Mutations in an antibody Fv against a pyridoxamine 5'-phosphate oxidase family protein

The target is a pyridoxamine 5'-phosphate oxidase family protein from Bacillota: MLTKKFKETLEYEGSVSLTSWGSDNHPHVTGTWISYLHLTNDERILAPAAGMHYLEEDIKVNDTIYLMLGVREVEGKNGYQGIGFRVSAKAKLISSGPDYAMMKEKYPFLRAVLELTPLEVEQLL

The starting Fv, numbered sequentially along each chain, is: VH: QVQLQQSGPRLVRPSQTLSLTCAISGDYDDDVVYEYSWIRQSPSRGLEWLGRTFLNDEQNDDYAVSVKSRITVNPDTSRNQFTLQLNSVTPEDTALYYCARKDYDPAFFSENSEYWGQGTLVTVSS VL: QSALTQPASVSGSPGQSITISCTGTSSDTKFGLHISWYQQHPDKAPKVLLYELINRHSGVSSRFSGSKSGNTASLTISGLQAEDQADYHCSSFAGKDKWVFGGGTKLTVL

Here is the predicted structure of the unmutated complex.
Amino acid sequence: MLTKKFKETLEYEGSVSLTSWGSDNHPHVTGTWISYLHLTNDERILAPAAGMHYLEEDIKVNDTIYLMLGVREVEGKNGYQGIGFRVSAKAKLISSGPDYAMMKEKYPFLRAVLELTPLEVEQLL
Amino acid sequence: QVQLQQSGPRLVRPSQTLSLTCAISGDYDDDVVYEYSWIRQSPSRGLEWLGRTFLNDEQNDDYAVSVKSRITVNPDTSRNQFTLQLNSVTPEDTALYYCARKDYDPAFFSENSEYWGQGTLVTVSS
Amino acid sequence: QSALTQPASVSGSPGQSITISCTGTSSDTKFGLHISWYQQHPDKAPKVLLYELINRHSGVSSRFSGSKSGNTASLTISGLQAEDQADYHCSSFAGKDKWVFGGGTKLTVL
Repeated sequence: MLTKKFKETLEYEGSVSLTSWGSDNHPHVTGTWISYLHLTNDERILAPAAGMHYLEEDIKVNDTIYLMLGVREVEGKNGYQGIGFRVSAKAKLISSGPDYAMMKEKYPFLRAVLELTPLEVEQLL
Repeated sequence: QVQLQQSGPRLVRPSQTLSLTCAISGDYDDDVVYEYSWIRQSPSRGLEWLGRTFLNDEQNDDYAVSVKSRITVNPDTSRNQFTLQLNSVTPEDTALYYCARKDYDPAFFSENSEYWGQGTLVTVSS
Repeated sequence: QSALTQPASVSGSPGQSITISCTGTSSDTKFGLHISWYQQHPDKAPKVLLYELINRHSGVSSRFSGSKSGNTASLTISGLQAEDQADYHCSSFAGKDKWVFGGGTKLTVL
């Protein structure tokens, strides 16, 4: 599901949008950097959470969130100079365990780790 | 608008505890991630980070290995200040001490602002 | 602990460009993401010029710019002026390495 092109994209910097909803009938959008995304061997995506308070409340009701990310440095479809992805994923916040400990060492500012289990990964360009 | 004002003793005897206070003027925003740090400067060591703490939903402390056993950084948001305590000082702790605060965006964790105090020269001598 | 190596001194004439280097260890695979540059005049606190390698702090002249190549970050000062004479420090914030400073570079404007 996480293709060679997706992994190549994570070698460059860009913003990641994260969209959730469920707690108050409004969608909530937050962000992170691509460089904060860490892939696990079992194809999960980890990100540090310093804020993400609305997302935290939303995933208690609806744990599917959507991500959008892209970079100009990677060639996309048909030779286009740029690539983009839409990702849907199951999300949870973890605050203990080996993944938390590893991420806390890298990002001492985090209060939790956002764990994403991809459901669909679509290359848009 | 944000200013850091340092206070504390300028002379401390060996084996005592060095205590410095950094008072902050300006607004506190609970949606911002704050990093509170102490740094010192001496001719022999240059600029040397001593420790920091992050206030986010909880306090997360991190100290330089060289002082880890002797140091505490304590934020006090109710008084808008933070303190340094350095135990069991020796003449090698003689330095110009600075406090600093960095403000970070909680989503991208990008530095928005960085503020330094004026410096306090502390002499450790019998 | 990682060390950041800076030249002890550099000099230049008014109107010229100069570059100050800050070299980290080869084991830092994300070198540059958290490099800051500080200017320090005598008897003054350090003043942040650049953060996250290239970003100028508010009020900092566009004459100051940052770059990297491999494990070396560079501060470039263009259009050198007399008031640029100061000490310059790089710093890095990285996981196990904590917040470390380079040894400093004295810039003399001739």

All structures and effects of mutations here are computed predictions, not measurements.

Step 1 is light-chain Leu33Arg. In this variant, predicted recognition of the target is better. The leucine, in CDR-L1, has no stable contact, whereas arginine forms a salt bridge with target Glu13. Pairing these charges probably outweighs the loss of a hydrogen bond from the heavy-chain Phe108 backbone to target Tyr36. The variant becomes the reference, the best design so far, on which the next mutations are made.

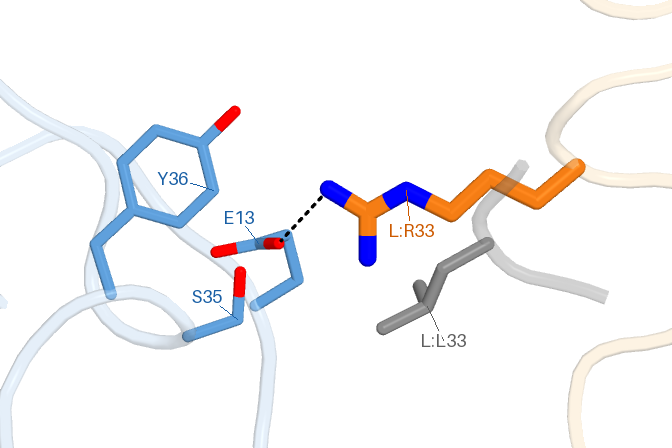
Light-chain Leu33Arg with target Glu13, Ser35 and Tyr36, showing the old side chain in gray, the new one in orange and target residues in blue. Here and below, any dashes link polar atoms that lie close in one sampled model; the text goes by what most predictions agree on, which may be fewer bonds.

Step 2 combines heavy-chain Phe109Ala + light-chain Phe31Ala. If these are engineered into the binder, the target is expected to find it a tighter partner. In CDR-H3, alanine still rests against target Phe109 and replaces ring packing on target Tyr36 with a backbone hydrogen bond. Light-chain position 31 has no lasting contact either way. Heavy-chain Arg52 and Asn60 now reach target Pro108, and light-chain Lys30 bonds to the target Leu10 backbone. Removing bulk may let the loops settle closer, though neither mutation can be credited alone. Both are kept.

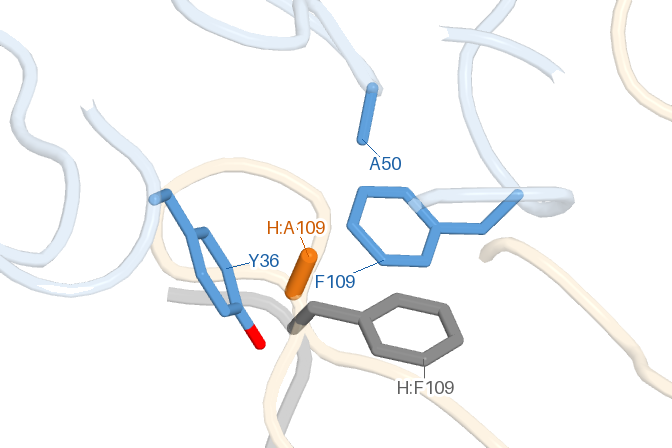
Heavy-chain Phe109Ala with target Tyr36, Ala50 and Phe109.

Step 3 is light-chain Arg33Tyr. Following it, the target is predicted to be bound far worse than by the reference. The salt bridge and packing with target Glu13 disappear, and the neutral ring finds no steady partner in this setting, which likely explains the drop. Heavy-chain Asn60 and Phe108 also lose hydrogen bonds to target Pro108 and Trp33, respectively. The reference keeps arginine.

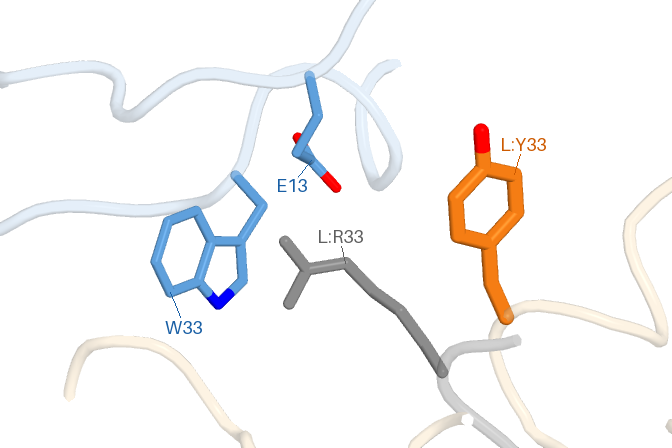
Light-chain Arg33Tyr with target Glu13 and Trp33.

Step 4 is heavy-chain Asn56Thr. With it, the modelled hold on the target loosens sharply. This CDR-H2 asparagine hydrogen-bonds to the backbone of target Ala50 and Phe109. Threonine retains only the packing against target Arg111, presumably because its shorter, branched side chain cannot reproduce the amide's bonds. Heavy-chain Asp57 also stops packing on that arginine. Asparagine stays.

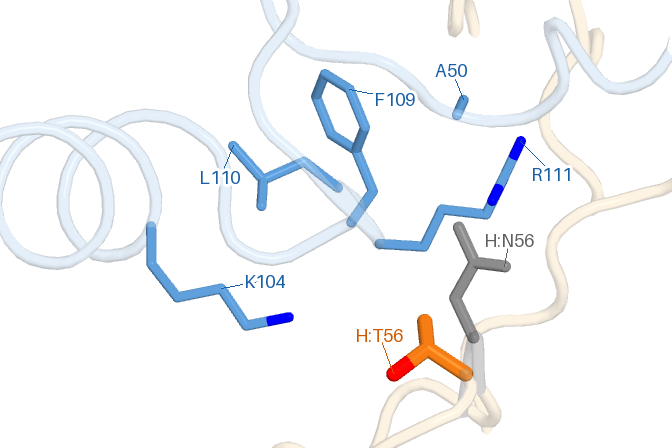
Heavy-chain Asn56Thr with target Ala50, Lys104, Phe109, Leu110 and Arg111.

Step 5 joins heavy-chain Phe54Ile + heavy-chain Ala107Asp + light-chain Arg33Tyr. As a result, predicted affinity increases greatly. Isoleucine covers target Pro108 and Phe109 as the phenylalanine did. Where alanine only grazed the target strand from Thr30 to Thr32, the aspartate's backbone bonds to target Thr30 and Gly31, and the heavy-chain Ala109 backbone adds bonds to target Gly31 and Thr32. The tyrosine gives up the salt bridge but lies against target Tyr12, Glu13 and Ser35, bonding to the backbone of that glutamate. Some contacts go, including the bond from heavy-chain Phe108 to target Trp33. Since the same tyrosine fares badly alone, its fit seems to depend on the pose adopted with the heavy-chain mutations. All three enter the reference.

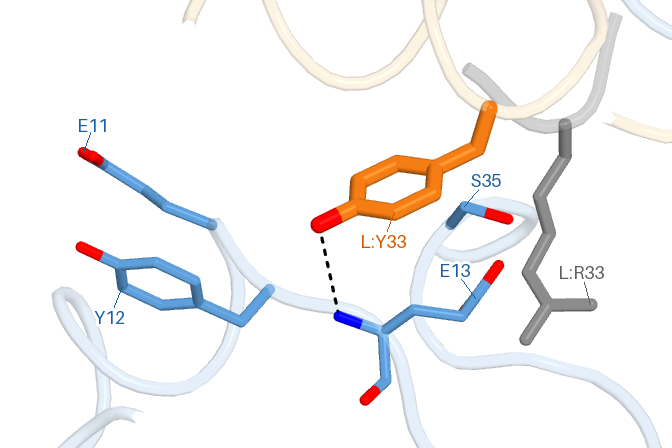
Light-chain Arg33Tyr with target Glu11, Tyr12, Glu13 and Ser35, the old binder superposed on the new pose.

Step 6 is heavy-chain Tyr104Gln + Asp107Glu + Ala109Val. In this variant, computed recognition of the target is much poorer. Glutamine still touches target Phe109, the backbone bonds at the other two positions persist, and valine adds packing on target Thr32 and Pro48. Heavy-chain Ser110 slips off target Tyr36, but the contacts hardly explain so large a drop. None of the mutations is kept.

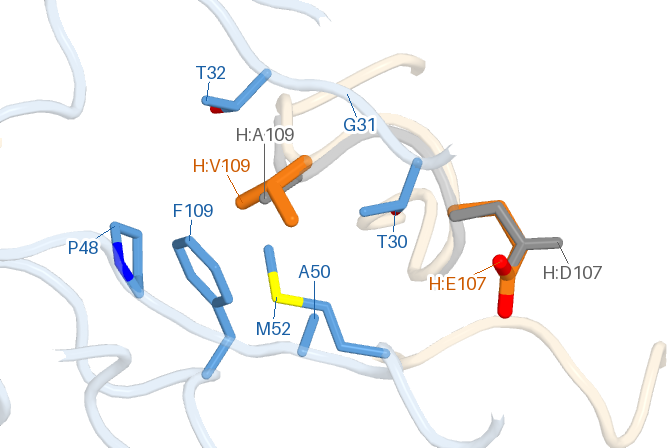
Heavy-chain Ala109Val + Asp107Glu with target Thr30, Gly31, Thr32, Pro48, Ala50, Met52 and Phe109.

Step 7 is heavy-chain Pro106His. With this built in, the target is expected to find the binder a far looser partner. Histidine preserves the backbone bond to target Gly51, packs against it and bonds to target His53. However, heavy-chain Asn56 leaves target Arg111, and light-chain Tyr33 loses its bond to target Glu13. Proline's rigid ring may shape CDR-H3 in a way worth more than the added contacts. It is retained.

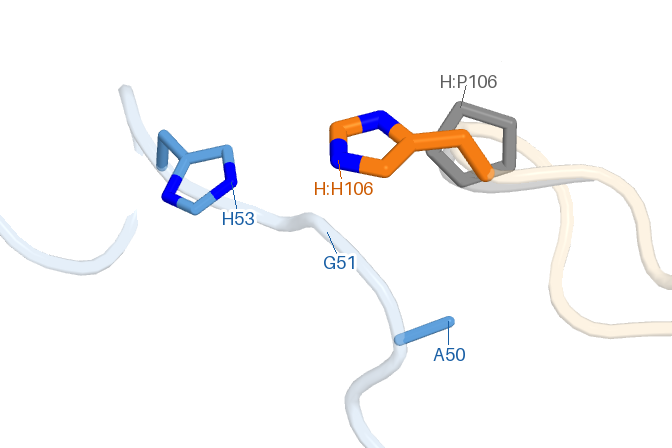
Heavy-chain Pro106His with target Ala50, Gly51 and His53.

Step 8 pairs heavy-chain Asn56Gly + Phe108Pro. Following these, predicted binding is far weaker than for the reference. The variant cannot be placed reliably, so its contacts are unknown. Glycine lacks the amide that bonds to the target backbone, and proline lacks the aromatic ring that spans target Ser15, Gly31, Thr32 and Trp33. Either loss could matter, and the pair is dropped.

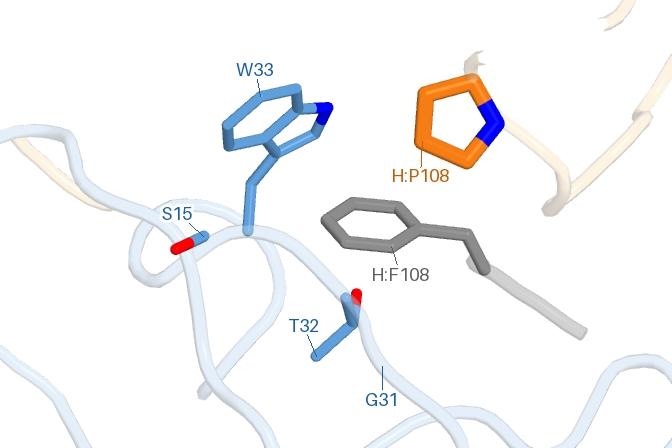
Heavy-chain Phe108Pro with target Ser15, Gly31, Thr32 and Trp33, the variant superposed on the earlier design's pose.

Step 9 is heavy-chain Ala109Arg + light-chain Lys96Phe. With these, the binder's predicted hold loosens greatly. Light-chain position 96 only brushes target Glu105 with either residue. The arginine loses all the alanine's contacts, while heavy-chain Asp107 and Ser110 lose their hydrogen bonds to the target strand. A long, charged side chain probably cannot fit where the loop lies so close. The reference stands.

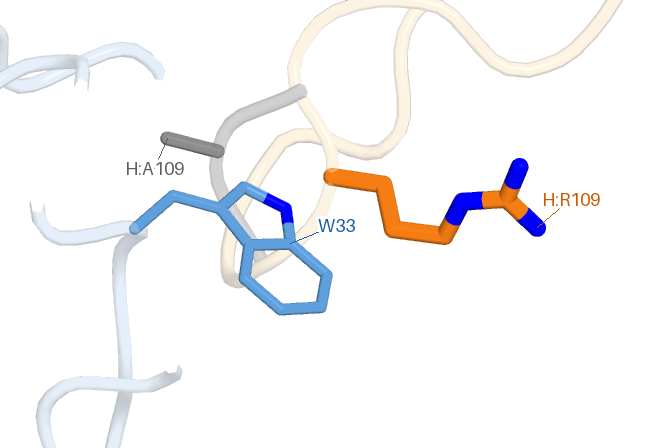
Heavy-chain Ala109Arg with target Trp33, the old binder superposed on the new pose.

Step 10 combines heavy-chain Val33Ile + heavy-chain Glu111Leu + light-chain Phe93Ser. As a result, computed affinity falls steeply. Isoleucine gains packing on target Ala50, but leucine loses the glutamate's backbone bond to target Tyr36, and serine does not replace the aromatic contact with target Tyr107. The bonds from CDR-H3 to target Thr30 and Gly31 also go, suggesting a shifted loop. These mutations are discarded.

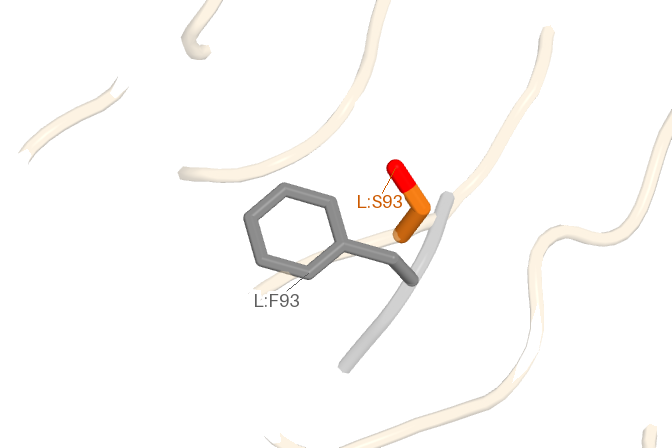
Light-chain Phe93Ser, the old binder superposed on the new pose, with no target residue near enough to draw.

Step 11 is heavy-chain Asp107Val + Ser110Tyr. In this variant, modelled recognition is far poorer. Valine keeps the backbone bond to target Thr30 but not to Gly31. Tyrosine still meets target Tyr36 but lacks the serine's bond to target Trp33. Heavy-chain Ala109 and Glu111 lose their backbone bonds too, which new bonds from light-chain Lys30 apparently cannot offset. Branching or bulk may push the loop off the strand. Neither mutation is adopted.

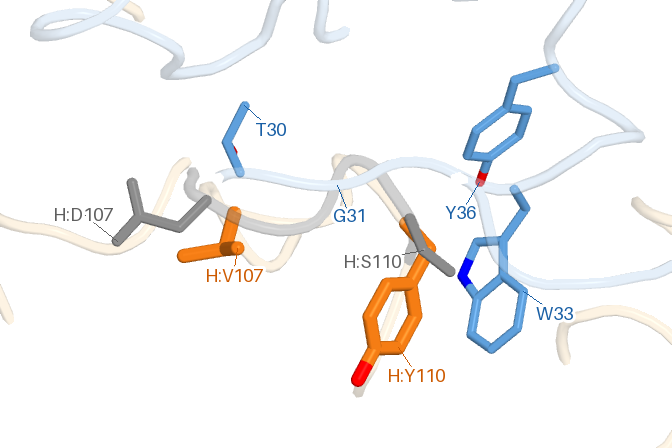
Heavy-chain Ser110Tyr + Asp107Val with target Thr30, Gly31, Trp33 and Tyr36.

Step 12 is heavy-chain Tyr104Val. If it is introduced, the target is predicted to find the binder a much looser partner. Both residues lean on target Phe109, so the contacts give no clear reason. A broad aromatic ring may cover that residue, or support CDR-H3, better than valine can. Tyrosine stays.

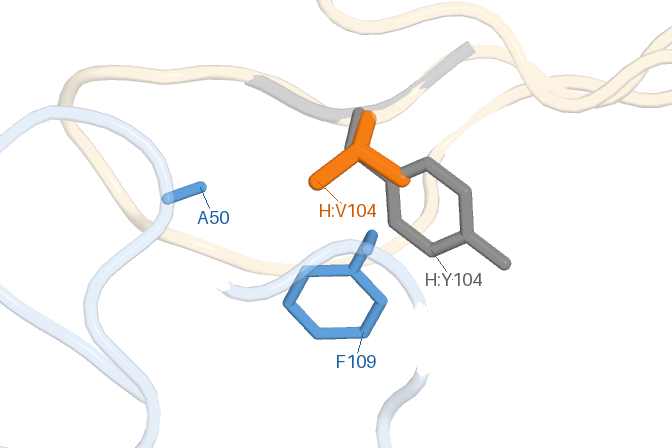
Heavy-chain Tyr104Val with target Ala50 and Phe109.

Step 13 is heavy-chain Glu35Arg + Arg52Thr + Phe108Leu. Following these, the target is expected to be bound much less well than by the reference. No dependable pose emerges. In the reference, the glutamate skims target Pro108, the arginine packs against it, and the phenylalanine lies along target Gly31 to Trp33. The altered charges and the missing ring are all plausible causes, and the set is rejected.

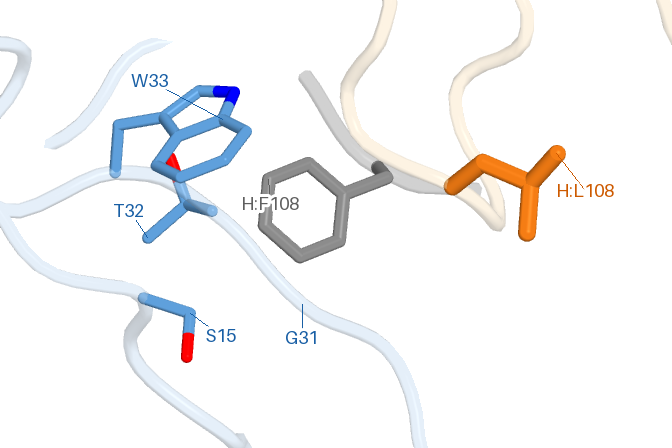
Heavy-chain Phe108Leu with target Ser15, Gly31, Thr32 and Trp33.

Step 14 pairs heavy-chain Asp57Glu + light-chain Glu52His. With them, the computed hold on the target loosens. The longer heavy-chain acid keeps the salt bridge to target Arg111 and also reaches target His53. In CDR-L2, histidine trades a bond to target Tyr36 for one to target Glu13, plus packing on target Trp33. Meanwhile, CDR-H3 loses backbone bonds to target Gly31 and Thr32, which may outweigh these gains. The reference is unchanged.

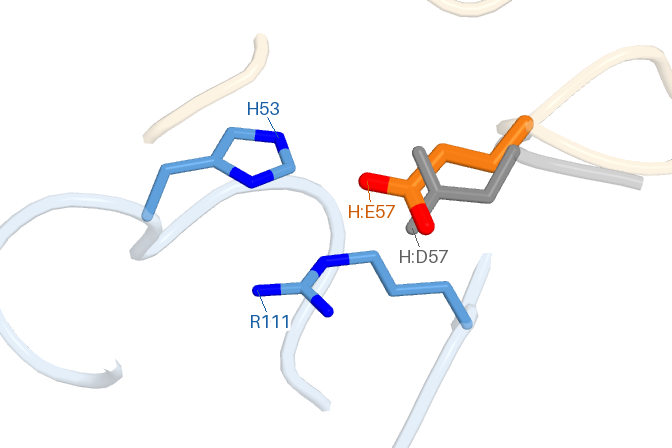
Heavy-chain Asp57Glu with target His53 and Arg111.

Step 15 is heavy-chain Tyr104Asp + light-chain Phe93Tyr. As a result, predicted affinity decreases sharply. The original rings rest on target Phe109 and Tyr107, respectively, while the variant's placement is too uncertain to read. A charge beside hydrophobic target Phe109 is a likely cost, though the added light-chain hydroxyl may contribute. Neither is carried forward.

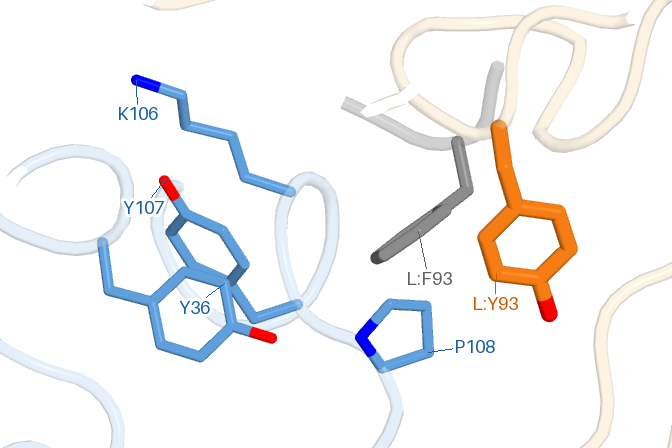
Light-chain Phe93Tyr with target Tyr36, Lys106, Tyr107 and Pro108.

Step 16 is light-chain Lys30Ser. In this variant, recognition is predicted to be much poorer. Lysine lies against target Ser35 and bonds to the target Leu37 backbone, whereas serine, apparently too short, makes only glancing contacts. Light-chain His34 gains target Tyr107, but heavy-chain Ser110 and Glu111 lose target Tyr36, and light-chain Tyr33 loses target Tyr12. Lysine is retained.

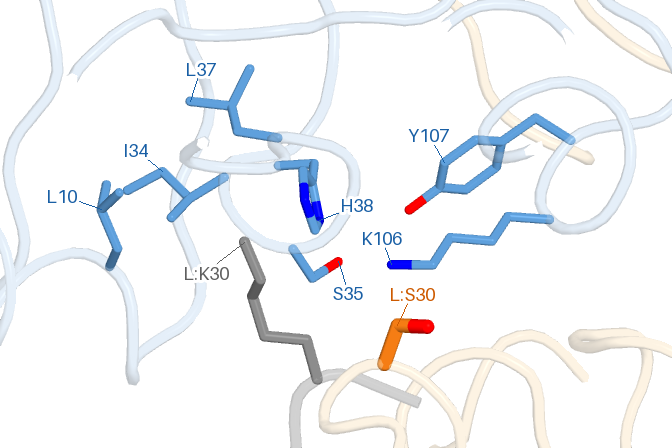
Light-chain Lys30Ser with target Leu10, Ile34, Ser35, Leu37, His38, Lys106 and Tyr107.

Step 17 joins heavy-chain Val33Ile + heavy-chain Phe108Val + light-chain Asp97Arg. With these engineered in, the target is expected to find the binder a far looser partner. Heavy-chain position 33 remains marginal, and light-chain position 97 has no stable contact before or after. Of the phenylalanine's broad footprint, valine keeps only target Trp33. Heavy-chain Ala109 loses its backbone bonds and heavy-chain Asp57 its salt bridge. Losing the ring is a plausible cause, though it is not tested alone. The reference stands.

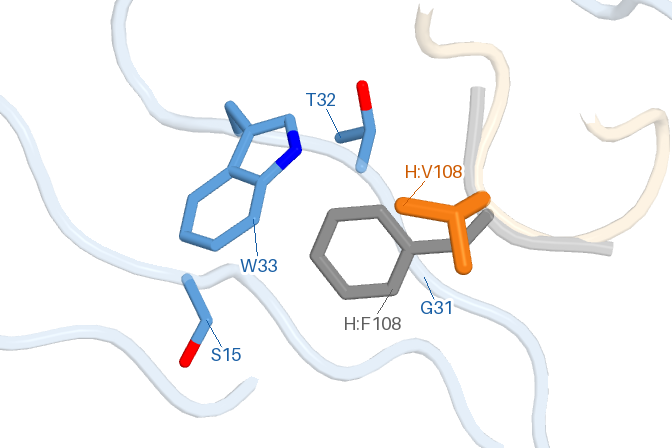
Heavy-chain Phe108Val with target Ser15, Gly31, Thr32 and Trp33.

The best design is that of step 5, with a confidently modelled interface and far better predicted binding than the start. It carries heavy-chain Phe54Ile + Ala107Asp + Phe109Ala and light-chain Phe31Ala + Leu33Tyr: VH: QVQLQQSGPRLVRPSQTLSLTCAISGDYDDDVVYEYSWIRQSPSRGLEWLGRTILNDEQNDDYAVSVKSRITVNPDTSRNQFTLQLNSVTPEDTALYYCARKDYDPDFASENSEYWGQGTLVTVSS VL: QSALTQPASVSGSPGQSITISCTGTSSDTKAGYHISWYQQHPDKAPKVLLYELINRHSGVSSRFSGSKSGNTASLTISGLQAEDQADYHCSSFAGKDKWVFGGGTKLTVL

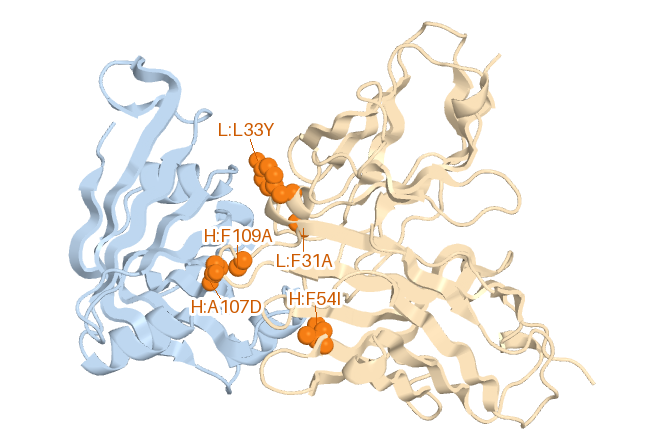
The whole final complex, with the target pale blue, the binder pale orange and side chains that differ from the start as orange spheres.

The predictions favor a CDR-H3 whose backbone bonds along target Thr30 to Thr32. In the heavy chain, that goes with rigid Pro106, Asp107, aromatic Phe108, small Ala109 and a compact Ser110 bonding to target Trp33. Around target Pro108 and Phe109, they favor packing from heavy-chain Arg52, hydrophobic Ile54 and aromatic Tyr104. Nearby, the amide of heavy-chain Asn56 bonds to the target backbone, and acidic heavy-chain Asp57 faces target Arg111.

In the light chain, the favored design has a long Lys30 reaching target Leu37, polar His34 and Glu52 at target Ser35 and Tyr36, acidic Asp28 opposite target Lys106, and aromatic Phe93 on target Tyr107. Light-chain position 33 depends on context: arginine suits the earlier pose, while tyrosine engages the target only alongside the heavy-chain mutations of step 5.

The predictions argue against shortening heavy-chain Asn56 or light-chain Lys30 and against removing the rings of heavy-chain Tyr104 or Pro106. On the less direct evidence of combined mutations, they also disfavor losing heavy-chain Phe108 or adding bulk at heavy-chain positions 109 and 110. Extra side-chain contacts do not appear to repay the loss of backbone bonds to the target strand.